# Reading a minibinder interface through its mutations

The target is a conserved phage C-terminal domain-containing protein from Streptococcus, possibly represented here by a single domain. The binder is a 65-residue helical minibinder.

Target sequence: NTVLELEKVQTNKIDINDTDNNNIKSICQEVITYLNQVTKKNFNKNTASHHKYIKARLKEGYELKDFKHVVNVMAATWMGTDYERYLQPQTLFGNKFDSYLNRSIPKNIRSFASAVDERLGF

Starting binder sequence: SKEEIKEKLSILAIRGQAALNKVVALEKKAKEEGSVSKEAKEKLFNIKKELIKIIKSAEKAKKML

A model of the two together, with the target as the first chain:
Amino acid sequence: NTVLELEKVQTNKIDINDTDNNNIKSICQEVITYLNQVTKKNFNKNTASHHKYIKARLKEGYELKDFKHVVNVMAATWMGTDYERYLQPQTLFGNKFDSYLNRSIPKNIRSFASAVDERLGF
Amino acid sequence: SKEEIKEKLSILAIRGQAALNKVVALEKKAKEEGSVSKEAKEKLFNIKKELIKIIKSAEKAKKML
């Protein structure tokens, strides 16, 4: 019991520290850089408030690919429209992240008249 | 790498979609203005068609990788 608890604490401590120091910071910077690349915006890749939202989603088990998908889907939907102003970290990576993650990129751009394209993405 | 090329093609398609969204908005405004010539409206329609072709080509190229 006691030995098992010590091993659990040590494992959790090591995993948490490694993730915070290397993986979390690097992923946060890459997500913001990708958002800027796609949207031509200039969010600072080191701003703590931007990282806050991404860190929260990482702790929930989401991965870098999920953030890139959300950027792709929502940029395809909102860029060039009045909704382009919502392409920012707090919106994309906040409490609606899972909703955006489950959307599809519009296919063949059949329905580009709406700011909210059909989920068919086809 | 192949994944990097696919990613850049995705970005190209997204930026094409953004331009297309703007052209659609311009078409709507041109219809509302009433003073825009038939020739200008036709050019906007042709620009829209070309952007659709570019977006489709980017997606096709991505699938071929």

All structures here are models, and each verdict on whether binding improves, weakens or holds steady comes from computation rather than measurement.

The starting design lays helix 1 along the target. Binder Glu7 rests on target Tyr34 and forms a salt bridge with target Lys68. Binder Ile11 meets target Tyr34 and Val38, while binder Ile14 sits against target Val38, Asn72, Ala75 and Ala76. Binder Arg15 hydrogen-bonds to the backbone of target Gln37 and lies against target Lys40, another positive residue.

Farther along, binder Gln17 touches target Ala76, and binder Ala18, Asn21 and Lys22 line the target loop from Met79 to Thr81, where Asn21 hydrogen-bonds to the Met79 backbone. From binder helix 2, Ile52 and Ile55 reach target Ile109.

Mutations are always in the binder. Each variant is built on and compared with the baseline, the best design so far.

## 1. Ile14 to Phe

Changing Ile14 to Phe is computed to be strongly unfavorable. The isoleucine nestles against target Val38, Asn72, Ala75 and Ala76, but with phenylalanine the binder cannot be placed reliably. Both residues are hydrophobic, so the likely problem is shape: a broad, rigid ring may not fit here.

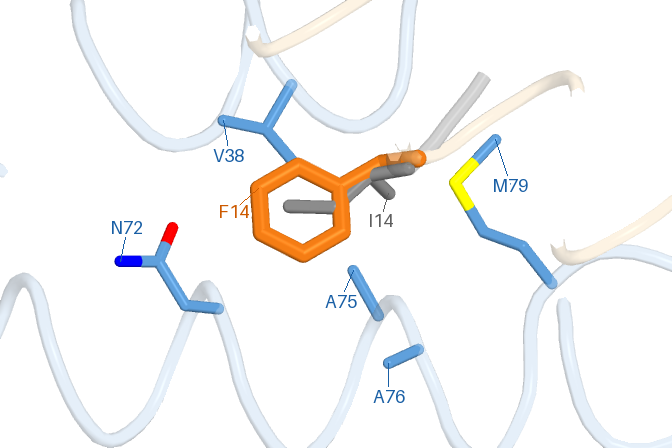
Ile14 to Phe near target Val38, Asn72, Ala75 and Ala76, with the old side chain gray, the new one orange and target residues blue. Throughout, dashed lines are the polar contacts of just the one model drawn; a bond that most other predictions lack is treated as absent in the text.

## 2. Glu7 to Lys, Ile11 to Phe, Gln17 to Asn, Val24 to Ile

Together, Glu7 to Lys, Ile11 to Phe, Gln17 to Asn and Val24 to Ile are computed to be very unfavorable. No dependable pose emerges. Lysine puts a positive charge where glutamate pairs with target Lys68, and phenylalanine may crowd target Tyr34 and Val38. Either could contribute, but neither is isolated.

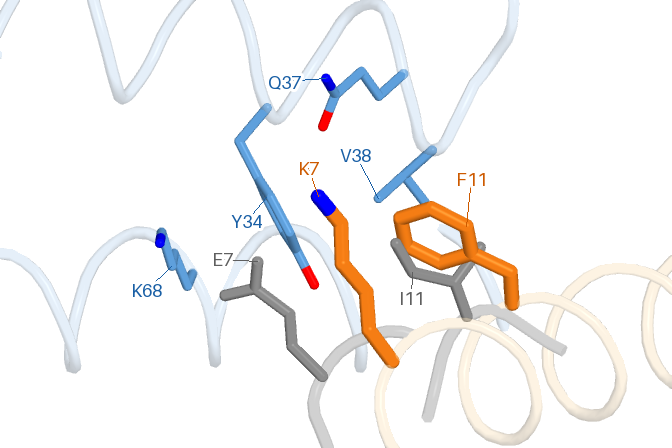
Ile11 to Phe and Glu7 to Lys, with target Tyr34, Gln37, Val38 and Lys68.

## 3. Asn21 to His, Val24 to Ile, Lys48 to Phe, Ile55 to Arg

This variant combines Asn21 to His, Val24 to Ile, Lys48 to Phe and Ile55 to Arg, and is computed to be neutral. Histidine keeps the hydrogen bond to the target Met79 backbone and adds contact with target Thr77. Ile24 now reaches target Phe112, Phe48 meets target Ala113 and Val116, and Arg55 still touches target Ile109. Added contact does not guarantee a predicted gain.

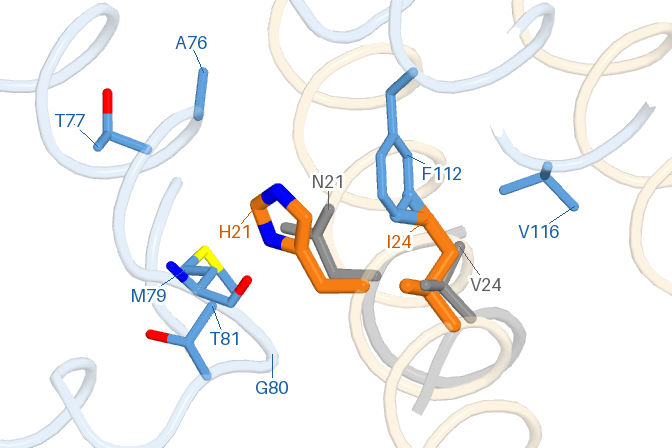
Asn21 to His and Val24 to Ile, with target Thr77, Met79, Gly80, Thr81 and Phe112.

## 4. Glu7 to Asp, Ile14 to Met, Arg15 to Glu, Gln17 to Phe

With Glu7 to Asp, Ile14 to Met, Arg15 to Glu and Gln17 to Phe, predicted binding holds about level, though the pose moves. Aspartate preserves the salt bridge to target Lys68, and flexible methionine keeps isoleucine's partners. Glu15 trades the backbone hydrogen bond for a salt bridge with target Lys40. Phe17 extends to target Ile105, Pro106 and Ile109. Gains and losses may cancel.

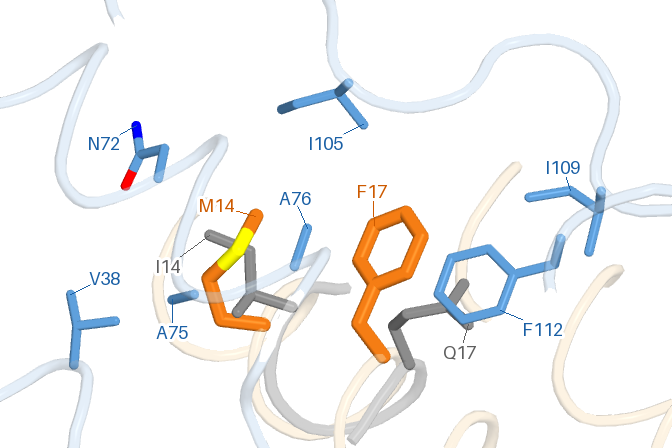
Ile14 to Met and Gln17 to Phe, with target Val38, Asn72, Ala76, Ile105 and Ile109.

## 5. Arg15 to Leu

Replacing Arg15 with Leu is computed to be unfavorable. Leucine still lies against target Lys40 and removes the meeting of like charges, but its side chain cannot hydrogen-bond to the target Gln37 backbone. That polar contact appears to be worth more than relief from repulsion.

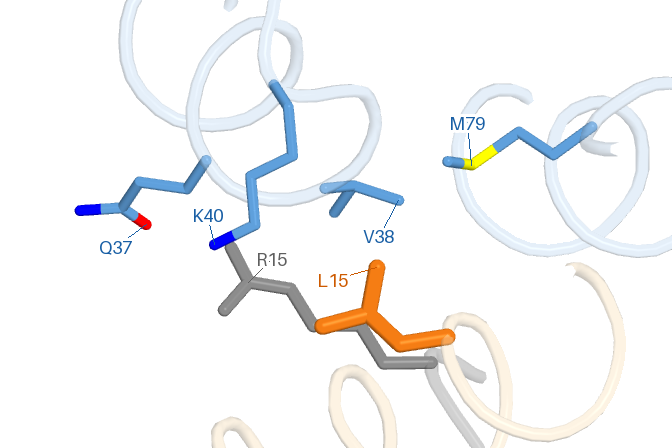
Arg15 to Leu, with target Gln37, Val38 and Lys40.

## 6. Gln17 to Arg, Ala18 to Arg, Leu20 to Tyr, Asn21 to Glu

The combination of Gln17 to Arg, Ala18 to Arg, Leu20 to Tyr and Asn21 to Glu is computed to be highly unfavorable. The pose becomes uncertain. Arginine may be too large for alanine's place against target Met79, and glutamate lacks the hydrogen-bond donor that asparagine offers the target backbone. The blame cannot be apportioned.

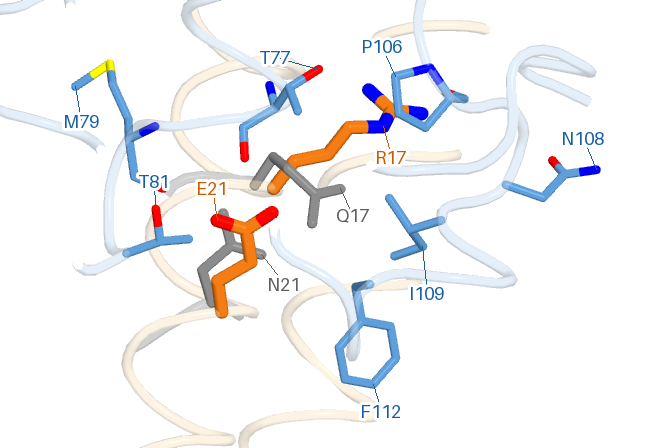
Gln17 to Arg and Asn21 to Glu, laid onto the earlier pose, with target Thr77, Met79, Thr81 and Ile109.

## 7. Asn21 to His, Lys22 to Glu, Lys48 to Asp, Lys56 to Phe

Making Asn21 to His, Lys22 to Glu, Lys48 to Asp and Lys56 to Phe together is computed to have little effect. In a shifted pose, histidine bonds to the backbone of target Ala76 instead of Met79. Glu22 rests on target Gly80 as lysine does, suggesting that charge matters little there. Positions 48 and 56 remain without lasting target contact.

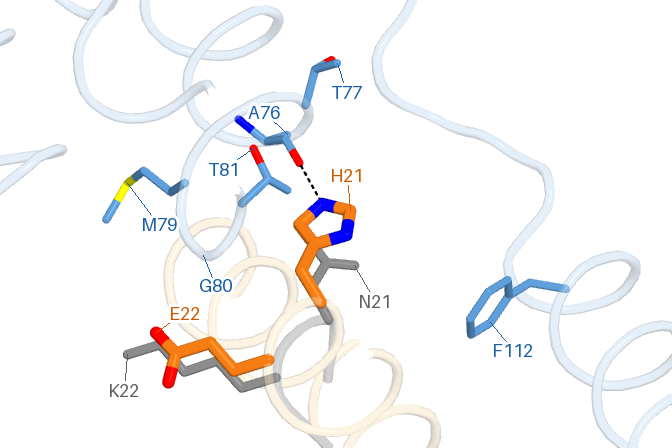
Asn21 to His and Lys22 to Glu, with target Ala76, Met79, Gly80 and Thr81.

## 8. Ile11 to Met, Arg15 to Ser, Lys53 to Glu, Glu59 to Met

Ile11 to Met, Arg15 to Ser, Lys53 to Glu and Glu59 to Met are jointly computed to be unfavorable. The binder repositions, with Met11 adding contact to target Gln37, Met59 grazing target Phe122 and Glu53 staying clear. The short serine loses both the backbone bond and the contact with target Lys40. That loss echoes variant 5, although it is not isolated here.

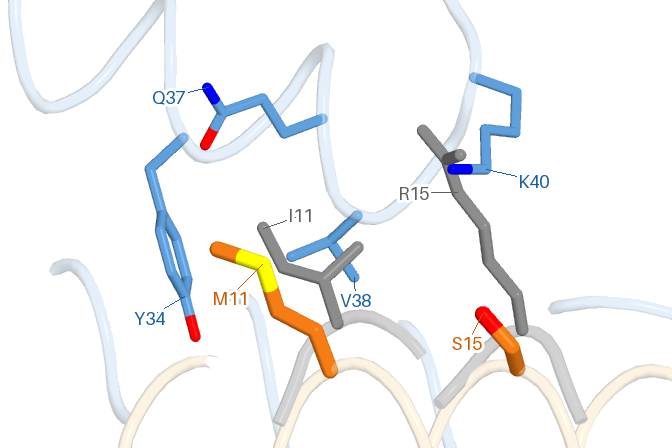
Ile11 to Met and Arg15 to Ser, with target Tyr34, Gln37, Val38 and Lys40.

## 9. Ile52 to Trp

Ile52 to Trp is computed to be roughly neutral. As the pose adjusts, tryptophan leaves target Ile109, spreads over target Asn108, Phe112, Ala113 and Val116, and hydrogen-bonds to target Asp117. There is room for a large ring, but the contacts do not explain why it brings no benefit.

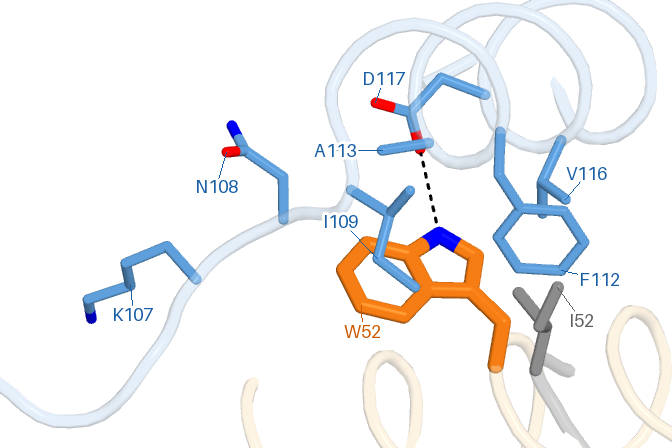
Ile52 to Trp, with target Asn108, Ile109, Phe112, Val116 and Asp117.

## 10. Lys56 to Leu

When Lys56 becomes Leu, computed binding is essentially unchanged. The lysine has no stable partner on the target, whereas leucine touches target Ala113, and binder Lys53 now meets target Phe122. These contacts may be too peripheral to matter.

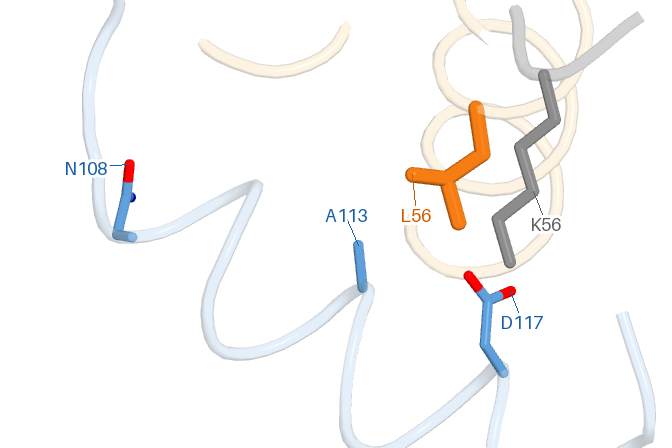
Lys56 to Leu, with target Asn108, Ala113 and Asp117.

## 11. Glu7 to Ile, Ile14 to Asn, Gln17 to Glu, Ile52 to Tyr

The set of Glu7 to Ile, Ile14 to Asn, Gln17 to Glu and Ile52 to Tyr is computed to be unfavorable. Its placement is unreliable, so explanations are tentative. Ile7 cannot form a salt bridge with target Lys68, and Asn14 brings a polar amide to a largely nonpolar patch.

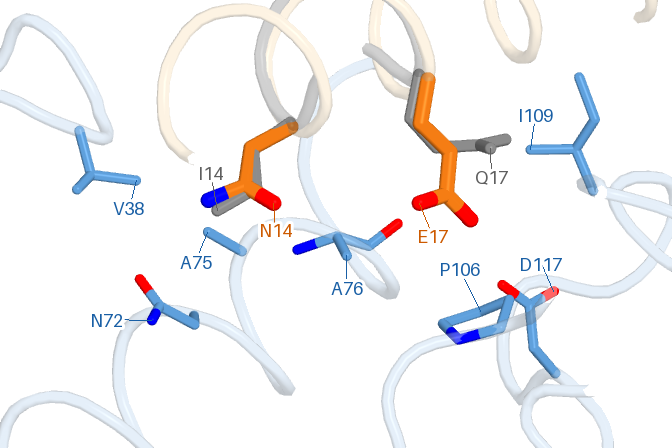
Ile14 to Asn and Gln17 to Glu, laid onto the earlier pose, with target Val38, Asn72, Ala75 and Ala76.

## 12. Leu20 to Ile, Lys22 to Leu, Val24 to Ile, Ile55 to Leu

Here Leu20 to Ile, Lys22 to Leu, Val24 to Ile and Ile55 to Leu add up to an unfavorable computed change. Leu22 stays on target Gly80, and Ile24 finds no partner. Positions 20 and 55 both lose target Ile109, which Leu20 only brushes in the baseline. Even swaps between isomers can alter packing, though no single cause is established.

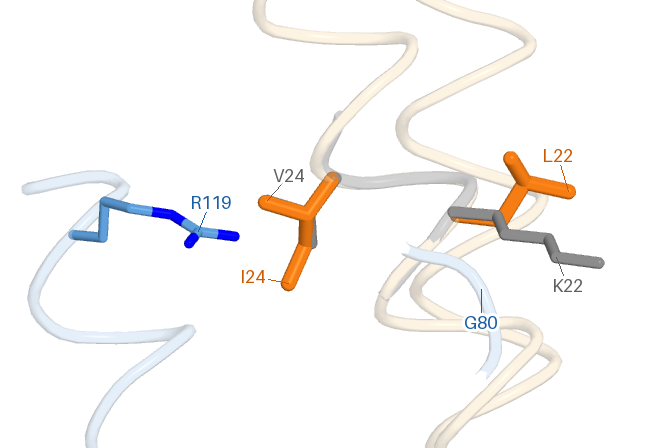
Val24 to Ile and Lys22 to Leu, with the old binder laid onto the new pose, near target Gly80 and Arg119.

## 13. Glu59 to Leu

Substituting Leu for Glu59 is computed to be favorable. Glutamate makes no lasting target contact, and leucine only brushes target Val116. The pose changes, however, with binder Ile52 now on target Phe112 and binder Ile14 reaching target Phe122. A nonpolar side chain may help the binder settle near the target's hydrophobic C-terminal stretch. Leu59 joins the baseline.

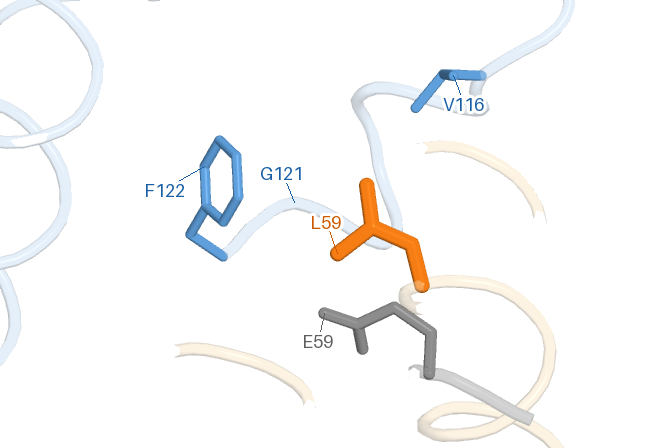
Glu59 to Leu, with target Val116, Gly121 and Phe122.

## 14. Ile52 to Asp

For Ile52 to Asp, the computed effect is neutral. The binder shifts, and aspartate gives up isoleucine's contact with target Phe112. Since both tryptophan and aspartate are tolerated alone, position 52 seems to contribute little.

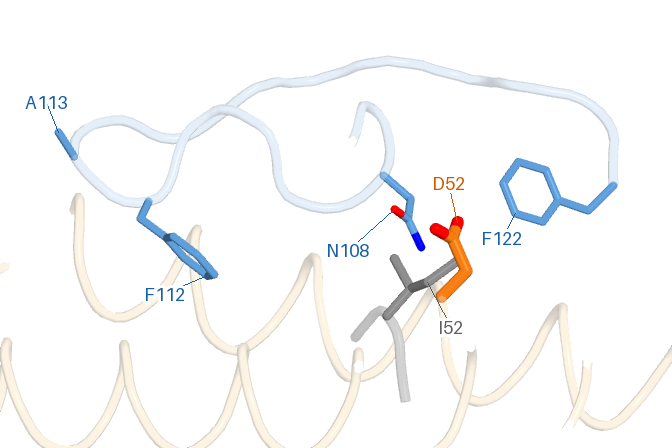
Ile52 to Asp, with target Asn108, Phe112, Ala113 and Phe122.

## 15. Lys8 to Phe, Arg15 to Lys, Gln17 to Ala, Lys62 to His

Lys8 to Phe, Arg15 to Lys, Gln17 to Ala and Lys62 to His are collectively computed to be severely unfavorable. No trustworthy pose results. In the baseline, Arg15 bonds to the backbones of target Gln37 and Val38, which lysine may not reproduce despite its matching charge. Alanine may also fall short of glutamine's partners, target Ala76 and Ile109. Both explanations remain conjecture.

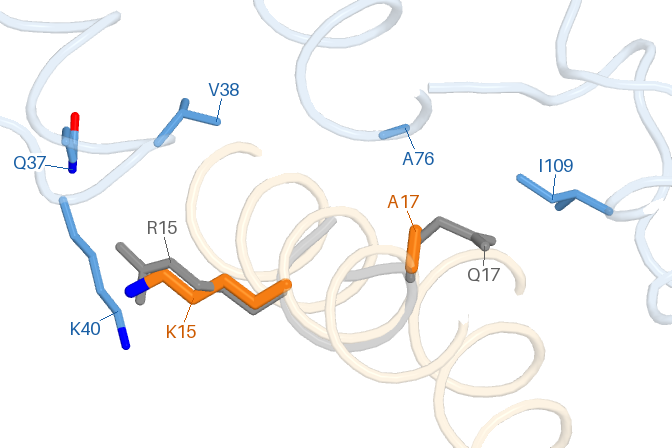
Arg15 to Lys and Gln17 to Ala, laid onto the earlier pose, with target Gln37, Val38, Lys40, Ala76 and Ile109.

## 16. Leu59 to His

Turning Leu59 into His is computed to be unfavorable. The light touch on target Val116 disappears, the pose moves, and binder Ile52 loses target Phe112. Histidine, like the original glutamate, is polar, which supports the idea that leucine's hydrophobicity helps seat helix 2.

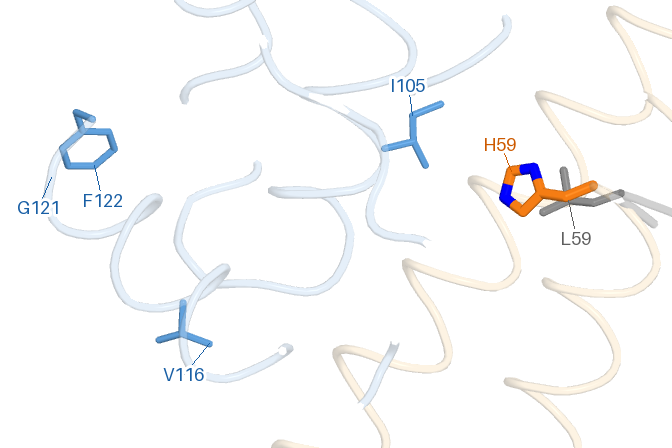
Leu59 to His, with target Ile105, Val116, Gly121 and Phe122.

## 17. Ile14 to Val

The mutation Ile14 to Val is computed to be favorable. Valine, one carbon smaller, keeps contact with target Val38, Asn72, Ala75 and Phe122. As the binder resettles, its Glu7 presses against target Lys68, its Gln17 reaches target Pro106 and its Ile55 regains target Ile109. Less bulk may allow closer seating, consistent with the result for phenylalanine. Val14 is carried forward.

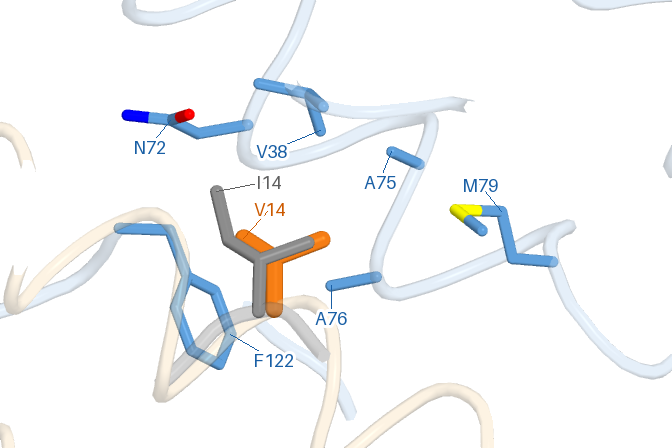
Ile14 to Val, with target Val38, Asn72, Ala75, Ala76 and Phe122.

## 18. Ser10 to Thr, Ala18 to Gly, Lys38 to Asp, Lys63 to Ser

Taken together, Ser10 to Thr, Ala18 to Gly, Lys38 to Asp and Lys63 to Ser are computed to be favorable. Thr10 skims target Tyr34 and Asn72, and Gly18 has only faint contact with target Met79 and Gly80, where alanine rests on Met79. Binder positions 38 and 63 stay off the interface.

In the new pose, binder Val14 gains target Ala76, while binder Ala13 loses target Phe122. The backbone bonds from binder Arg15 to target Val38 and from binder Lys62 to target Gly121 also disappear. The contacts do not explain the gain, and no single mutation can be credited. All four enter the baseline.

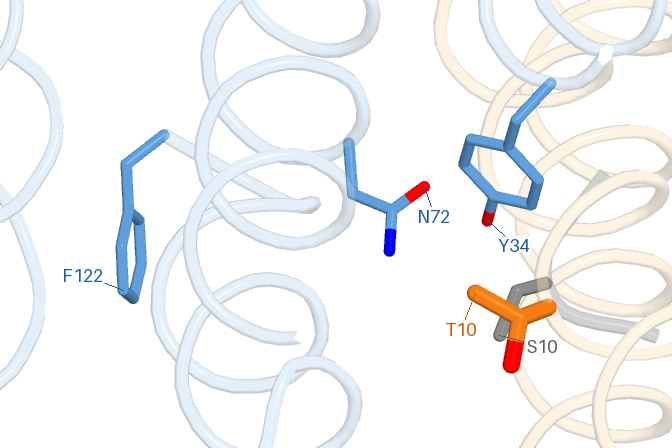
Ser10 to Thr, with target Tyr34, Asn72 and Phe122.

## 19. Arg15 to Gln

Exchanging Arg15 for Gln is computed to be about neutral. With a change in pose, glutamine loses contact with target Lys40 but hydrogen-bonds to the backbones of target Gln37 and Val38. Positive charge therefore appears dispensable when a polar partner is retained. The baseline keeps Arg15.

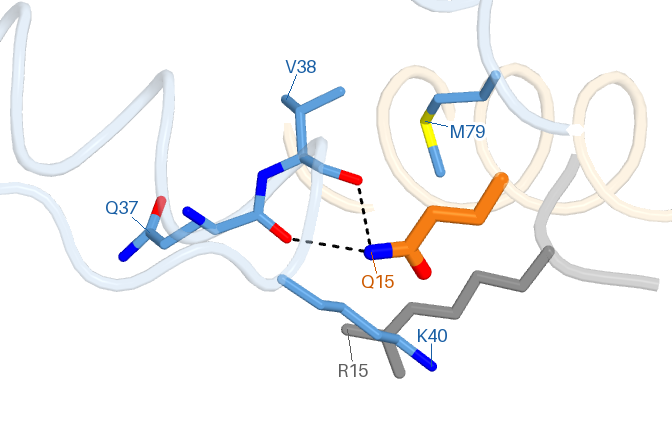
Arg15 to Gln, with target Gln37, Val38 and Lys40.

## The resulting design

Variant 18 is the best overall, with a confidently modelled interface and far better predicted binding than the start. It carries Ser10 to Thr, Ile14 to Val, Ala18 to Gly, Lys38 to Asp, Glu59 to Leu and Lys63 to Ser.

Final binder sequence: SKEEIKEKLTILAVRGQGALNKVVALEKKAKEEGSVSDEAKEKLFNIKKELIKIIKSALKAKSML

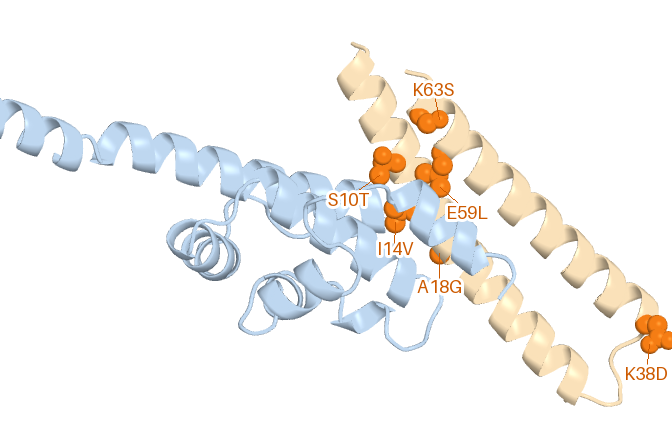
The final complex, with the target pale blue, the binder pale orange and side chains that differ from the start as orange spheres.

## What this target wants

The predictions favor an interface carried by binder helix 1. At its center, position 14 does best with a compact hydrophobic residue, valine, against target Val38, Asn72, Ala75 and Ala76. Nearby, binder Ile11 covers target Tyr34, Gln37 and Val38, and an acidic residue at position 7 pairs with target Lys68. Position 15 suits a long polar side chain, arginine or glutamine, that reaches the target Gln37 backbone.

Toward the target loop, the models keep binder Gln17 on target Ala76, a small residue at position 18, and binder Lys22 on target Gly80. Position 21 suits a hydrogen-bond donor, asparagine or histidine, for the backbone of target Ala76 or Met79. On helix 2, leucine is favored at position 59, although it has no firm contact in the final model.

The clearest things to avoid are phenylalanine at 14, leucine at 15 and the polar glutamate or histidine at 59. Removing the acid at 7 or crowding 18 also looks risky, but that evidence comes only from combinations. Extra hydrophobic contact at 52 or 56 brings no predicted benefit.